# A minibinder on the helical face of a sensor of ECF-type sigma factor

The binder covers a mostly helical surface of its target, a sensor of ECF-type sigma factor, where a hydrophobic strip runs between arginines and lysines. All structures and binding outcomes here are computed, not measured.

Target sequence: MNKKALALYILLFGTFLAHAQGPVRDRIKTLKVAFITEHVGLTSKEAQEFWPIYNDHEEIMEDIRRKERAELRNNIANAQELSTNESEQLLDNLIALQFNKQKAEQEFLSKLRTVIPAKKVLLLVKAEEDFKRQMIQQFRKRRGRD

Starting binder, 70 residues: MKSFSKEDVEMAVEILQLFTDGDGDLEDKLKDEDVDEDVARYLQAMVQYVEDNGLDPDELLEVFASKESA

The two are predicted to dock like this:
């Protein structure tokens, strides 16, 4: 009896929570977590150690990419007007950002292999590419059907 | 472009975040998945806007969402 009432409330809250889960961003993040967990084959114990490392990496990469976009936007649009010194400085900054990106990726893979087997790290690389494909397909289907 | 809803734009923005290393990977995947030309052009225009102005979902909603005044 209480289980049936709880199930009904969960169904009603499920509809409300889907509506109240806010932006599409949270929904896609939830899908990504589920997709990676399943396709990499993360156990519950592995997931507890994996996700903090993964999320920290995503924040670091977002910051680097934001800086890279800012450098390109502010300077490449006026590239023909840059002095030699300005051009050298912009190129040095972009090279430094690329180095930081590579270093962050190497540290990420290094940390991951301490908490999951190397095979699962490789499956993560595949899962991320597959998730991109799945999201494009879902967007295509929404446009075509709904 | 005028057929894209606010939710479609929000979903497109989140998809773009998956391709944060540049738009070349997105273009290749759009071709591989046989995406409609309208969808591909819409996503690529959003990539260009992000490259030019930064990623701001509200700005992208204003620029790319279907908002025909009655």
């Amino acid at each position: 009896m209480n289980k049936k009432a709880l199930a009904l409330y969960i169904l009603l809250f499920g509809t409300f929570l889907a509506h109240a889960q806010g932006p599409v961003r949270d929904r896609i993040k939830t899908l990504k977590v589920a997709f990676i967990t399943e396709h990499v084959g993360l156990t519950s114990k592995e997931a507890q150690e994996f996700w903090p490392i993964y999320n920290d990496h995503e924040e670091i990469m977002e910051d680097i990419r934001r800086k890279e976009r800012a450098e390109l936007r502010n300077n490449i649009a006026n590239a023909q007007e840059l002095s030699t010194n300005e051009s050298e400085q912009l190129l040095d900054n972009l090279i430094a950002l690329q180095f930081n990106k590579q270093k962050a990726e190497q540290e990420f893979l290094s940390k991951l292999r301490t908490v999951i087997p190397a095979k699962k790290v490789l499956l993560l690389v595949k899962a991320e590419e597959d998730f991109k494909r799945q999201m494009i397909q879902q967007f295509r289907k929404r446009r075509g059907r709904d | 472009m005028k057929s894209f809803s606010k939710e479609d734009v929000e979903m497109a923005v989140e998809i773009l975040q998956l391709f944060t290393d540049g738009d070349g990977d997105l273009e290749d995947k759009l071709k591989d998945e046989d995406v409609d030309e309208d969808v591909a052009r819409y996503l690529q225009a959003m990539v260009q806007y992000v490259e030019d102005n930064g990623l701001d979902p509200d700005e992208l909603l204003e620029v790319f969402a279907s908002k025909e005044s009655a």

Binder helix 1 lays Met11, Ile15, Leu18 and Phe19 along the strip, formed by target Phe131, Met135, Ile136 and Phe139. Helices 2 and 3 flank it, and the binder's N-terminal loop reaches target Arg143.

## An outer loop and the face around target Ile136

Round 1 mutates Asp56, a binder loop residue with no stable target partner. Were the binder to take on D56S, the predicted result would be a loss of binding. The variant cannot be placed reliably, and the contacts do not explain why.

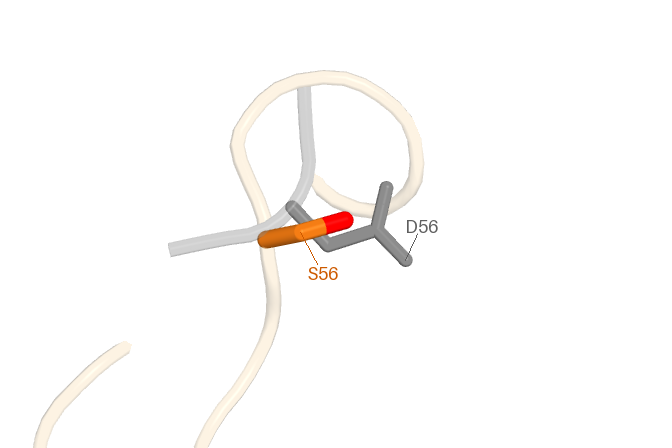
D56S overlaid on the earlier pose, with the old side chain gray, the new one orange, and no target residue (blue in other close-ups) near enough to draw. These views use one predicted model apiece and draw its polar contacts as dashes; the description keeps to bonds found in a majority of the models.

Round 2 replaces binder Lys29, which forms a salt bridge from helix 2 to target Glu129. Computed for K29M: tighter binding to the target. Met29 rests against target Lys132, Arg133 and Ile136, probably adding nonpolar contact while removing a positive charge from a basic neighborhood. This variant becomes the baseline, the design on which the next mutations are made.

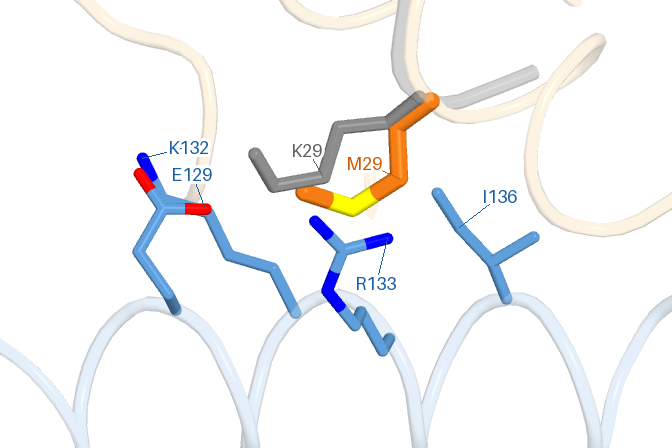
K29M with target Glu129, Lys132, Arg133 and Ile136.

## Around target Phe139 and Arg143

Round 3 combines E7D, V39E, L43V and D58E. Binder Glu7 pairs with target Arg142, Val39 touches target Phe139 and Arg143, Leu43 also meets that phenylalanine, and Asp58 has no regular partner. With all four applied, predicted binding is reduced. No dependable pose emerges; disturbed packing around target Phe139 is plausible, but no single mutation can be blamed.

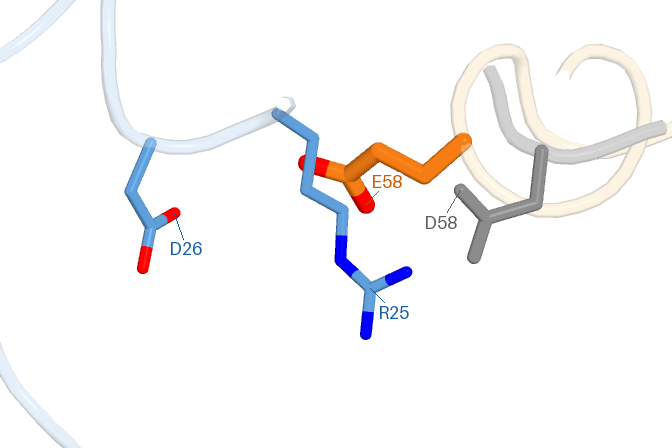
D58E overlaid on the earlier pose, with target Arg25 and Asp26.

Round 4 makes V39A and V50H in helix 3, where Val39 contacts target Phe139 and Arg143 and Val50 has no lasting contact. The variant's affinity is estimated to be higher than the baseline's, and both mutations carry forward. Ala39 keeps both partners, His50 grazes target Arg69, and binder Ser5 and Asp36 engage target Arg142 and Arg143, respectively. The binder may seat better, through either mutation.

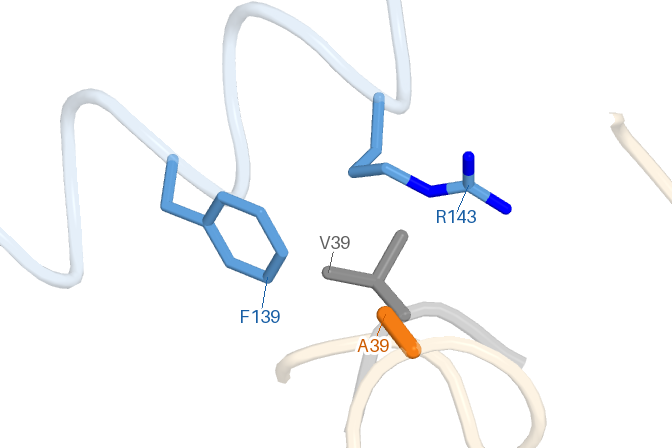
V39A with target Phe139 and Arg143.

Round 5 pairs A39D with D56S. Binder Ala39 lies against target Phe139 and Arg143, while Asp56 now brushes target Arg25. The modelled outcome is a binder likely tighter than the baseline, so both are kept. Asp39 forms a salt bridge to target Arg143 as binder Asp36 loses its own, and Ser56 has no stable partner. Since D56S alone fared worse, the new charge pair is the likelier cause, although the background has changed.

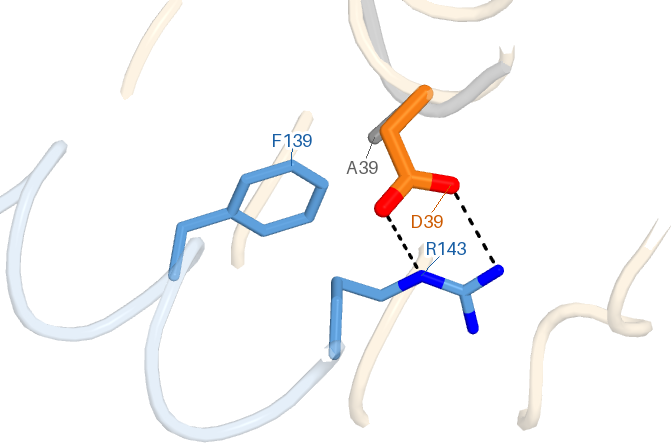
A39D with target Phe139 and Arg143.

Round 6 changes binder Phe4, which lies on target Phe139 and Arg143, and binder Phe19, which lies on target Lys132 and Ile136. Were the binder to take on F4D and F19V, the expected result would be a large loss of binding. Asp4 pairs with target Arg143, but Val19 holds no contact. A salt bridge apparently cannot replace the combined aromatic packing.

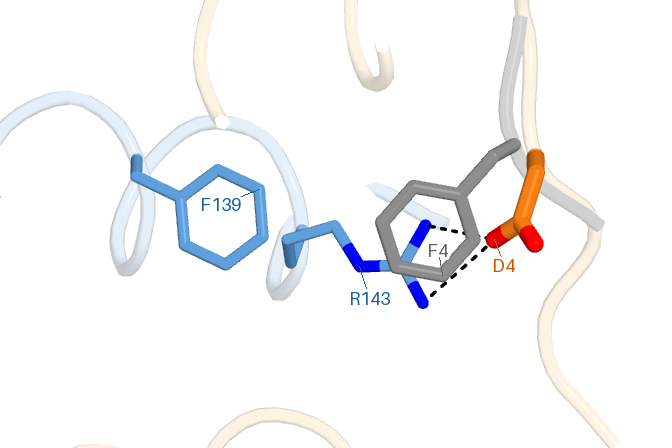
F4D with target Phe139 and Arg143.

## Helix 1 and its neighbors

Round 7 mutates binder Arg41 in helix 3, which makes no persistent target contact. With R41Q applied, binding is predicted to be maintained. Gln41 is equally unengaged, which probably explains the result, and the baseline stands.

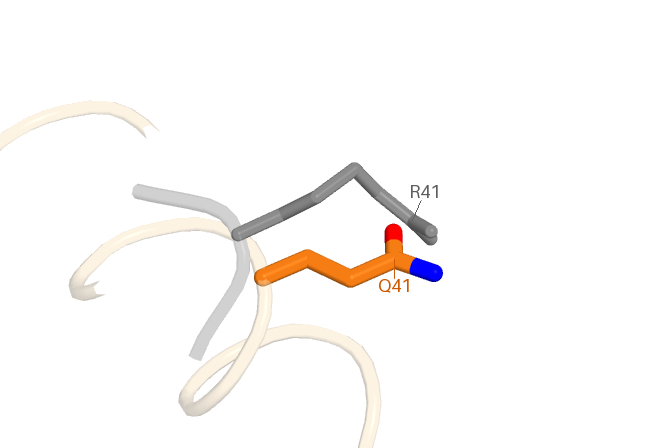
R41Q, with no target residue near enough to draw.

Round 8 combines D8E, E10M, E33M and L61F. Binder Asp8 bridges target Arg142 and Arg143, while Glu10 and Leu61 skim target Val24. Binder Glu33 touches target Ile136, pairs with target Arg133 and hydrogen-bonds to target Gln137 and, through its backbone, Arg140. The variant's affinity is estimated to be far below the baseline's. Glu8 only leans on target Arg143 and Met33 only on target Ile136, while Met10 and Phe61 are disengaged. The lost polar network is a likely cause.

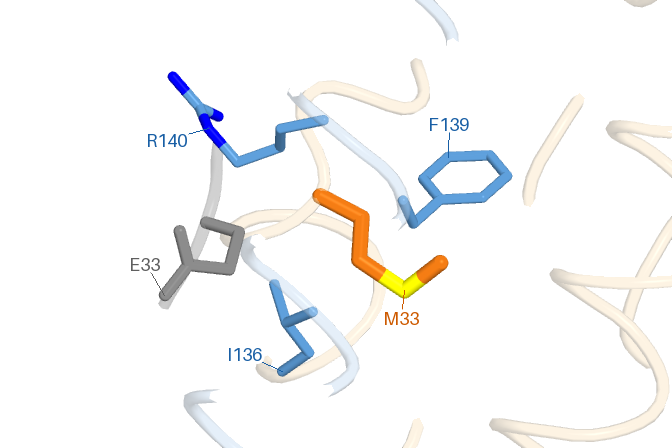
E33M, with the old binder overlaid on the new pose, beside target Ile136, Phe139 and Arg140.

Round 9 makes Q17R in helix 1, where Gln17 lightly contacts target Val24, Arg25 and Ile28. The prediction is a binder likely tighter than the baseline, and Q17R carries forward. Arg17 packs against target Arg25 despite their like charges. The gain may be indirect, since binder Glu7 regains a salt bridge to target Arg27 and contacts target Val24 and Arg142.

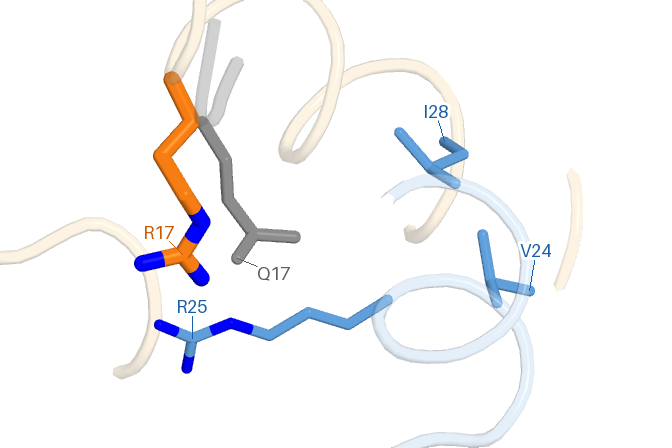
Q17R with target Val24, Arg25 and Ile28.

Round 10 changes binder Ser5, hydrogen-bonded to target Arg142, and binder Asp25, currently unpartnered in helix 2. Were the binder to take on S5T and D25R, predicted binding would be essentially unchanged. Thr5 keeps the hydrogen bond, presumably through its hydroxyl, and binder Arg25 pairs with target Glu129 without evident net benefit. Neither is kept.

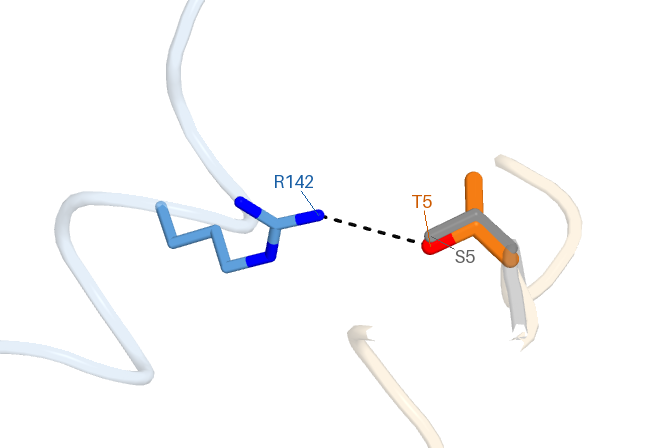
S5T with target Arg142.

Round 11 alters binder Glu14, which touches target Arg25 and Ile28, and binder Leu18, nestled among target Phe131, Lys132 and Met135. Computed for E14D with L18Y: much weaker binding. Asp14 reaches only target Ile28, Tyr18 adds target Ile28 and Lys32, and binder Glu7 loses its bridge to target Arg27. The bulkier ring or the shorter acid may unsettle helix 1.

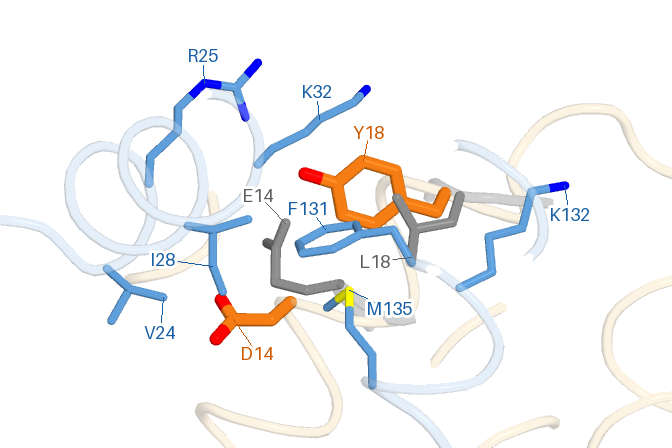
L18Y and E14D with target Val24, Arg25, Ile28, Lys32, Phe131, Lys132 and Met135.

Round 12 makes F19E and L30F. Both original residues cover target Ile136, and Phe19 also meets target Lys132. With the pair applied, modelled binding is reduced. The binder shifts: Glu19 pairs with target Lys132 and makes a backbone hydrogen bond to target Arg65, while Phe30 spans target Ile136 and Phe139. These contacts seem not to repay the disrupted packing.

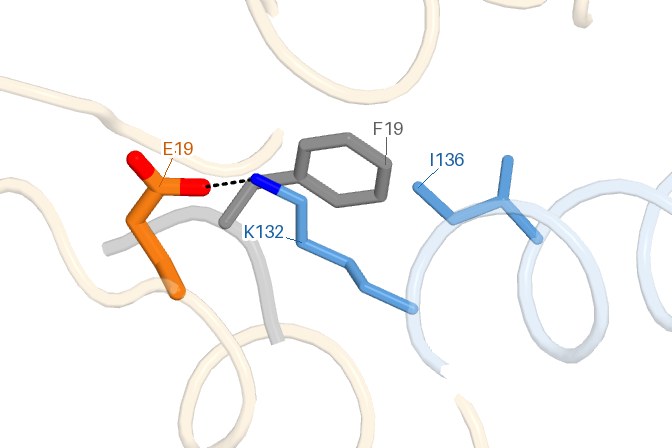
F19E with target Lys132 and Ile136.

Round 13 combines K2D, E14R, F19L and D39N. Binder Lys2 hydrogen-bonds to target Arg143 and Arg145, and Asp39 pairs with target Arg143. Binder Glu14 meets target Arg25 and Ile28, and Phe19 meets target Lys132 and Ile136. The variant's affinity is estimated to be far lower than the baseline's. Its placement is uncertain, so repulsion at binder Arg14, reduced packing and a lost salt bridge remain guesses.

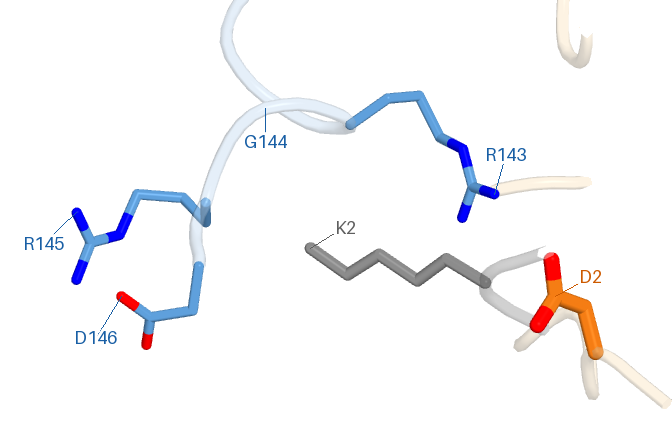
K2D overlaid on the earlier pose, with target Arg143, Gly144, Arg145 and Asp146.

## The interface rim

Round 14 combines S3E, T20S, D25R and E51R. The backbone of binder Ser3 hydrogen-bonds to target Arg143, Thr20 hydrogen-bonds to target Arg65, and binder Asp25 and Glu51 lack stable partners. The computed outcome is a binder likely tighter than the baseline, and all four carry forward. Glu3 and Ser20 preserve the hydrogen bonds, binder Arg25 pairs with target Glu129 despite nearby target Arg133, and Arg51 grazes target Leu72. Binder Asp21 also gains a bridge to target Arg69. D25R brought no gain alongside S5T, so the other mutations may matter more.

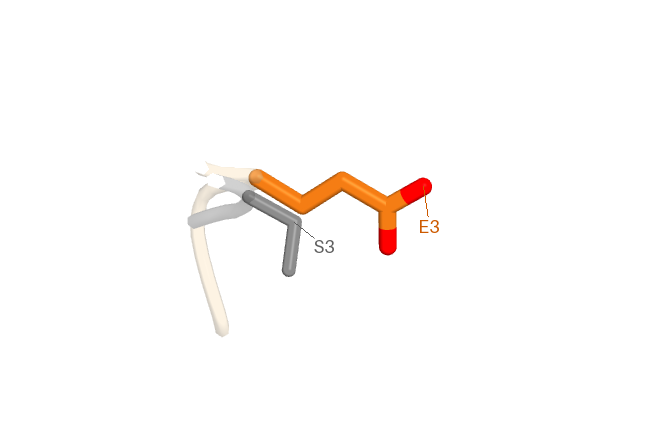
S3E, with no target residue near enough to draw.

Round 15 changes binder Ala12, which just reaches target Phe139, and binder Val47, which has no regular target contact. Were the binder to take on A12G and V47M, the predicted result would be a loss of binding. Contacts at both positions are unchanged and offer no explanation, though glycine may destabilize helix 1.

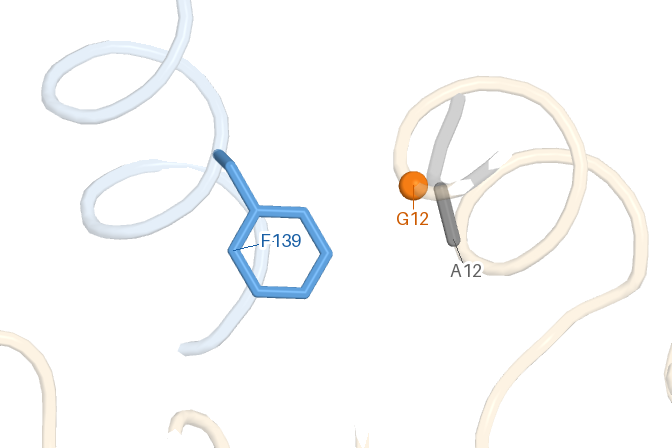
A12G with target Phe139.

Round 16 mutates binder Leu60 and Glu68 in helix 4, neither consistently touching the target. Computed for L60V with E68A: essentially unaltered binding. The replacements also stay off the interface, probably explaining this, and the baseline stands.

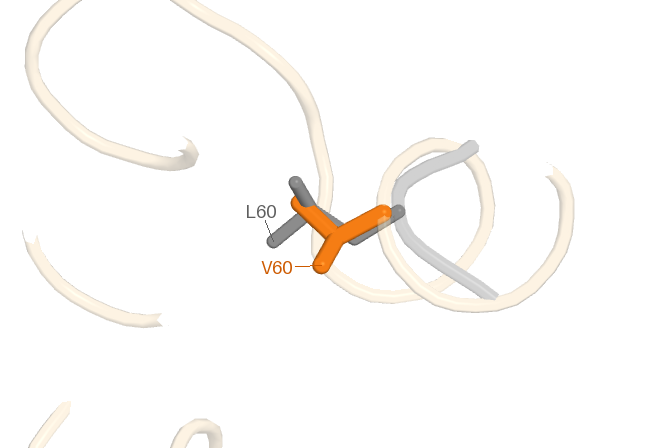
L60V, with no target residue near enough to draw.

## The whole interface

The best design comes from round 14 and carries S3E, Q17R, T20S, D25R, K29M, V39D, V50H, E51R and D56S. It is predicted to bind far better than the start, with a confidently modelled interface.

Final binder: MKEFSKEDVEMAVEILRLFSDGDGRLEDMLKDEDVDEDDARYLQAMVQYHRDNGLSPDELLEVFASKESA

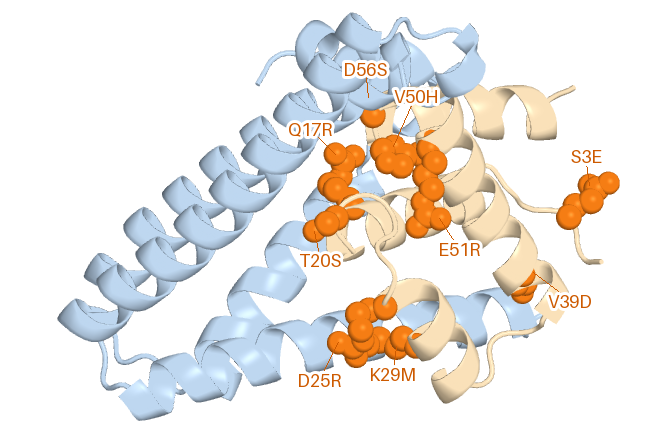
The final complex, with the target pale blue, the binder pale orange and side chains that differ from the start as orange spheres.

The predictions favor a hydrophobic center, with binder Phe4, Met11, Ile15, Leu18, Phe19, Met29, Leu30 and Leu43 covering the target strip from Phe131 to Phe139. Around it, they favor acids at binder positions 7, 8, 21, 33 and 39 facing target arginines, and accept small hydroxyl side chains at 5 and 20. Only Met29 and Arg17 are gains isolated by single mutations, and Arg17 shows that a positive charge can fit at the edge of this basic surface.

They disfavor trading the binder's interface phenylalanines for small or charged residues, stripping the salt bridges at 8 and 33, enlarging Leu18 while shortening Glu14, and combining Gly12 with Met47. Each of these cautions rests on grouped mutations, so it applies more firmly to the combination tried than to any one position.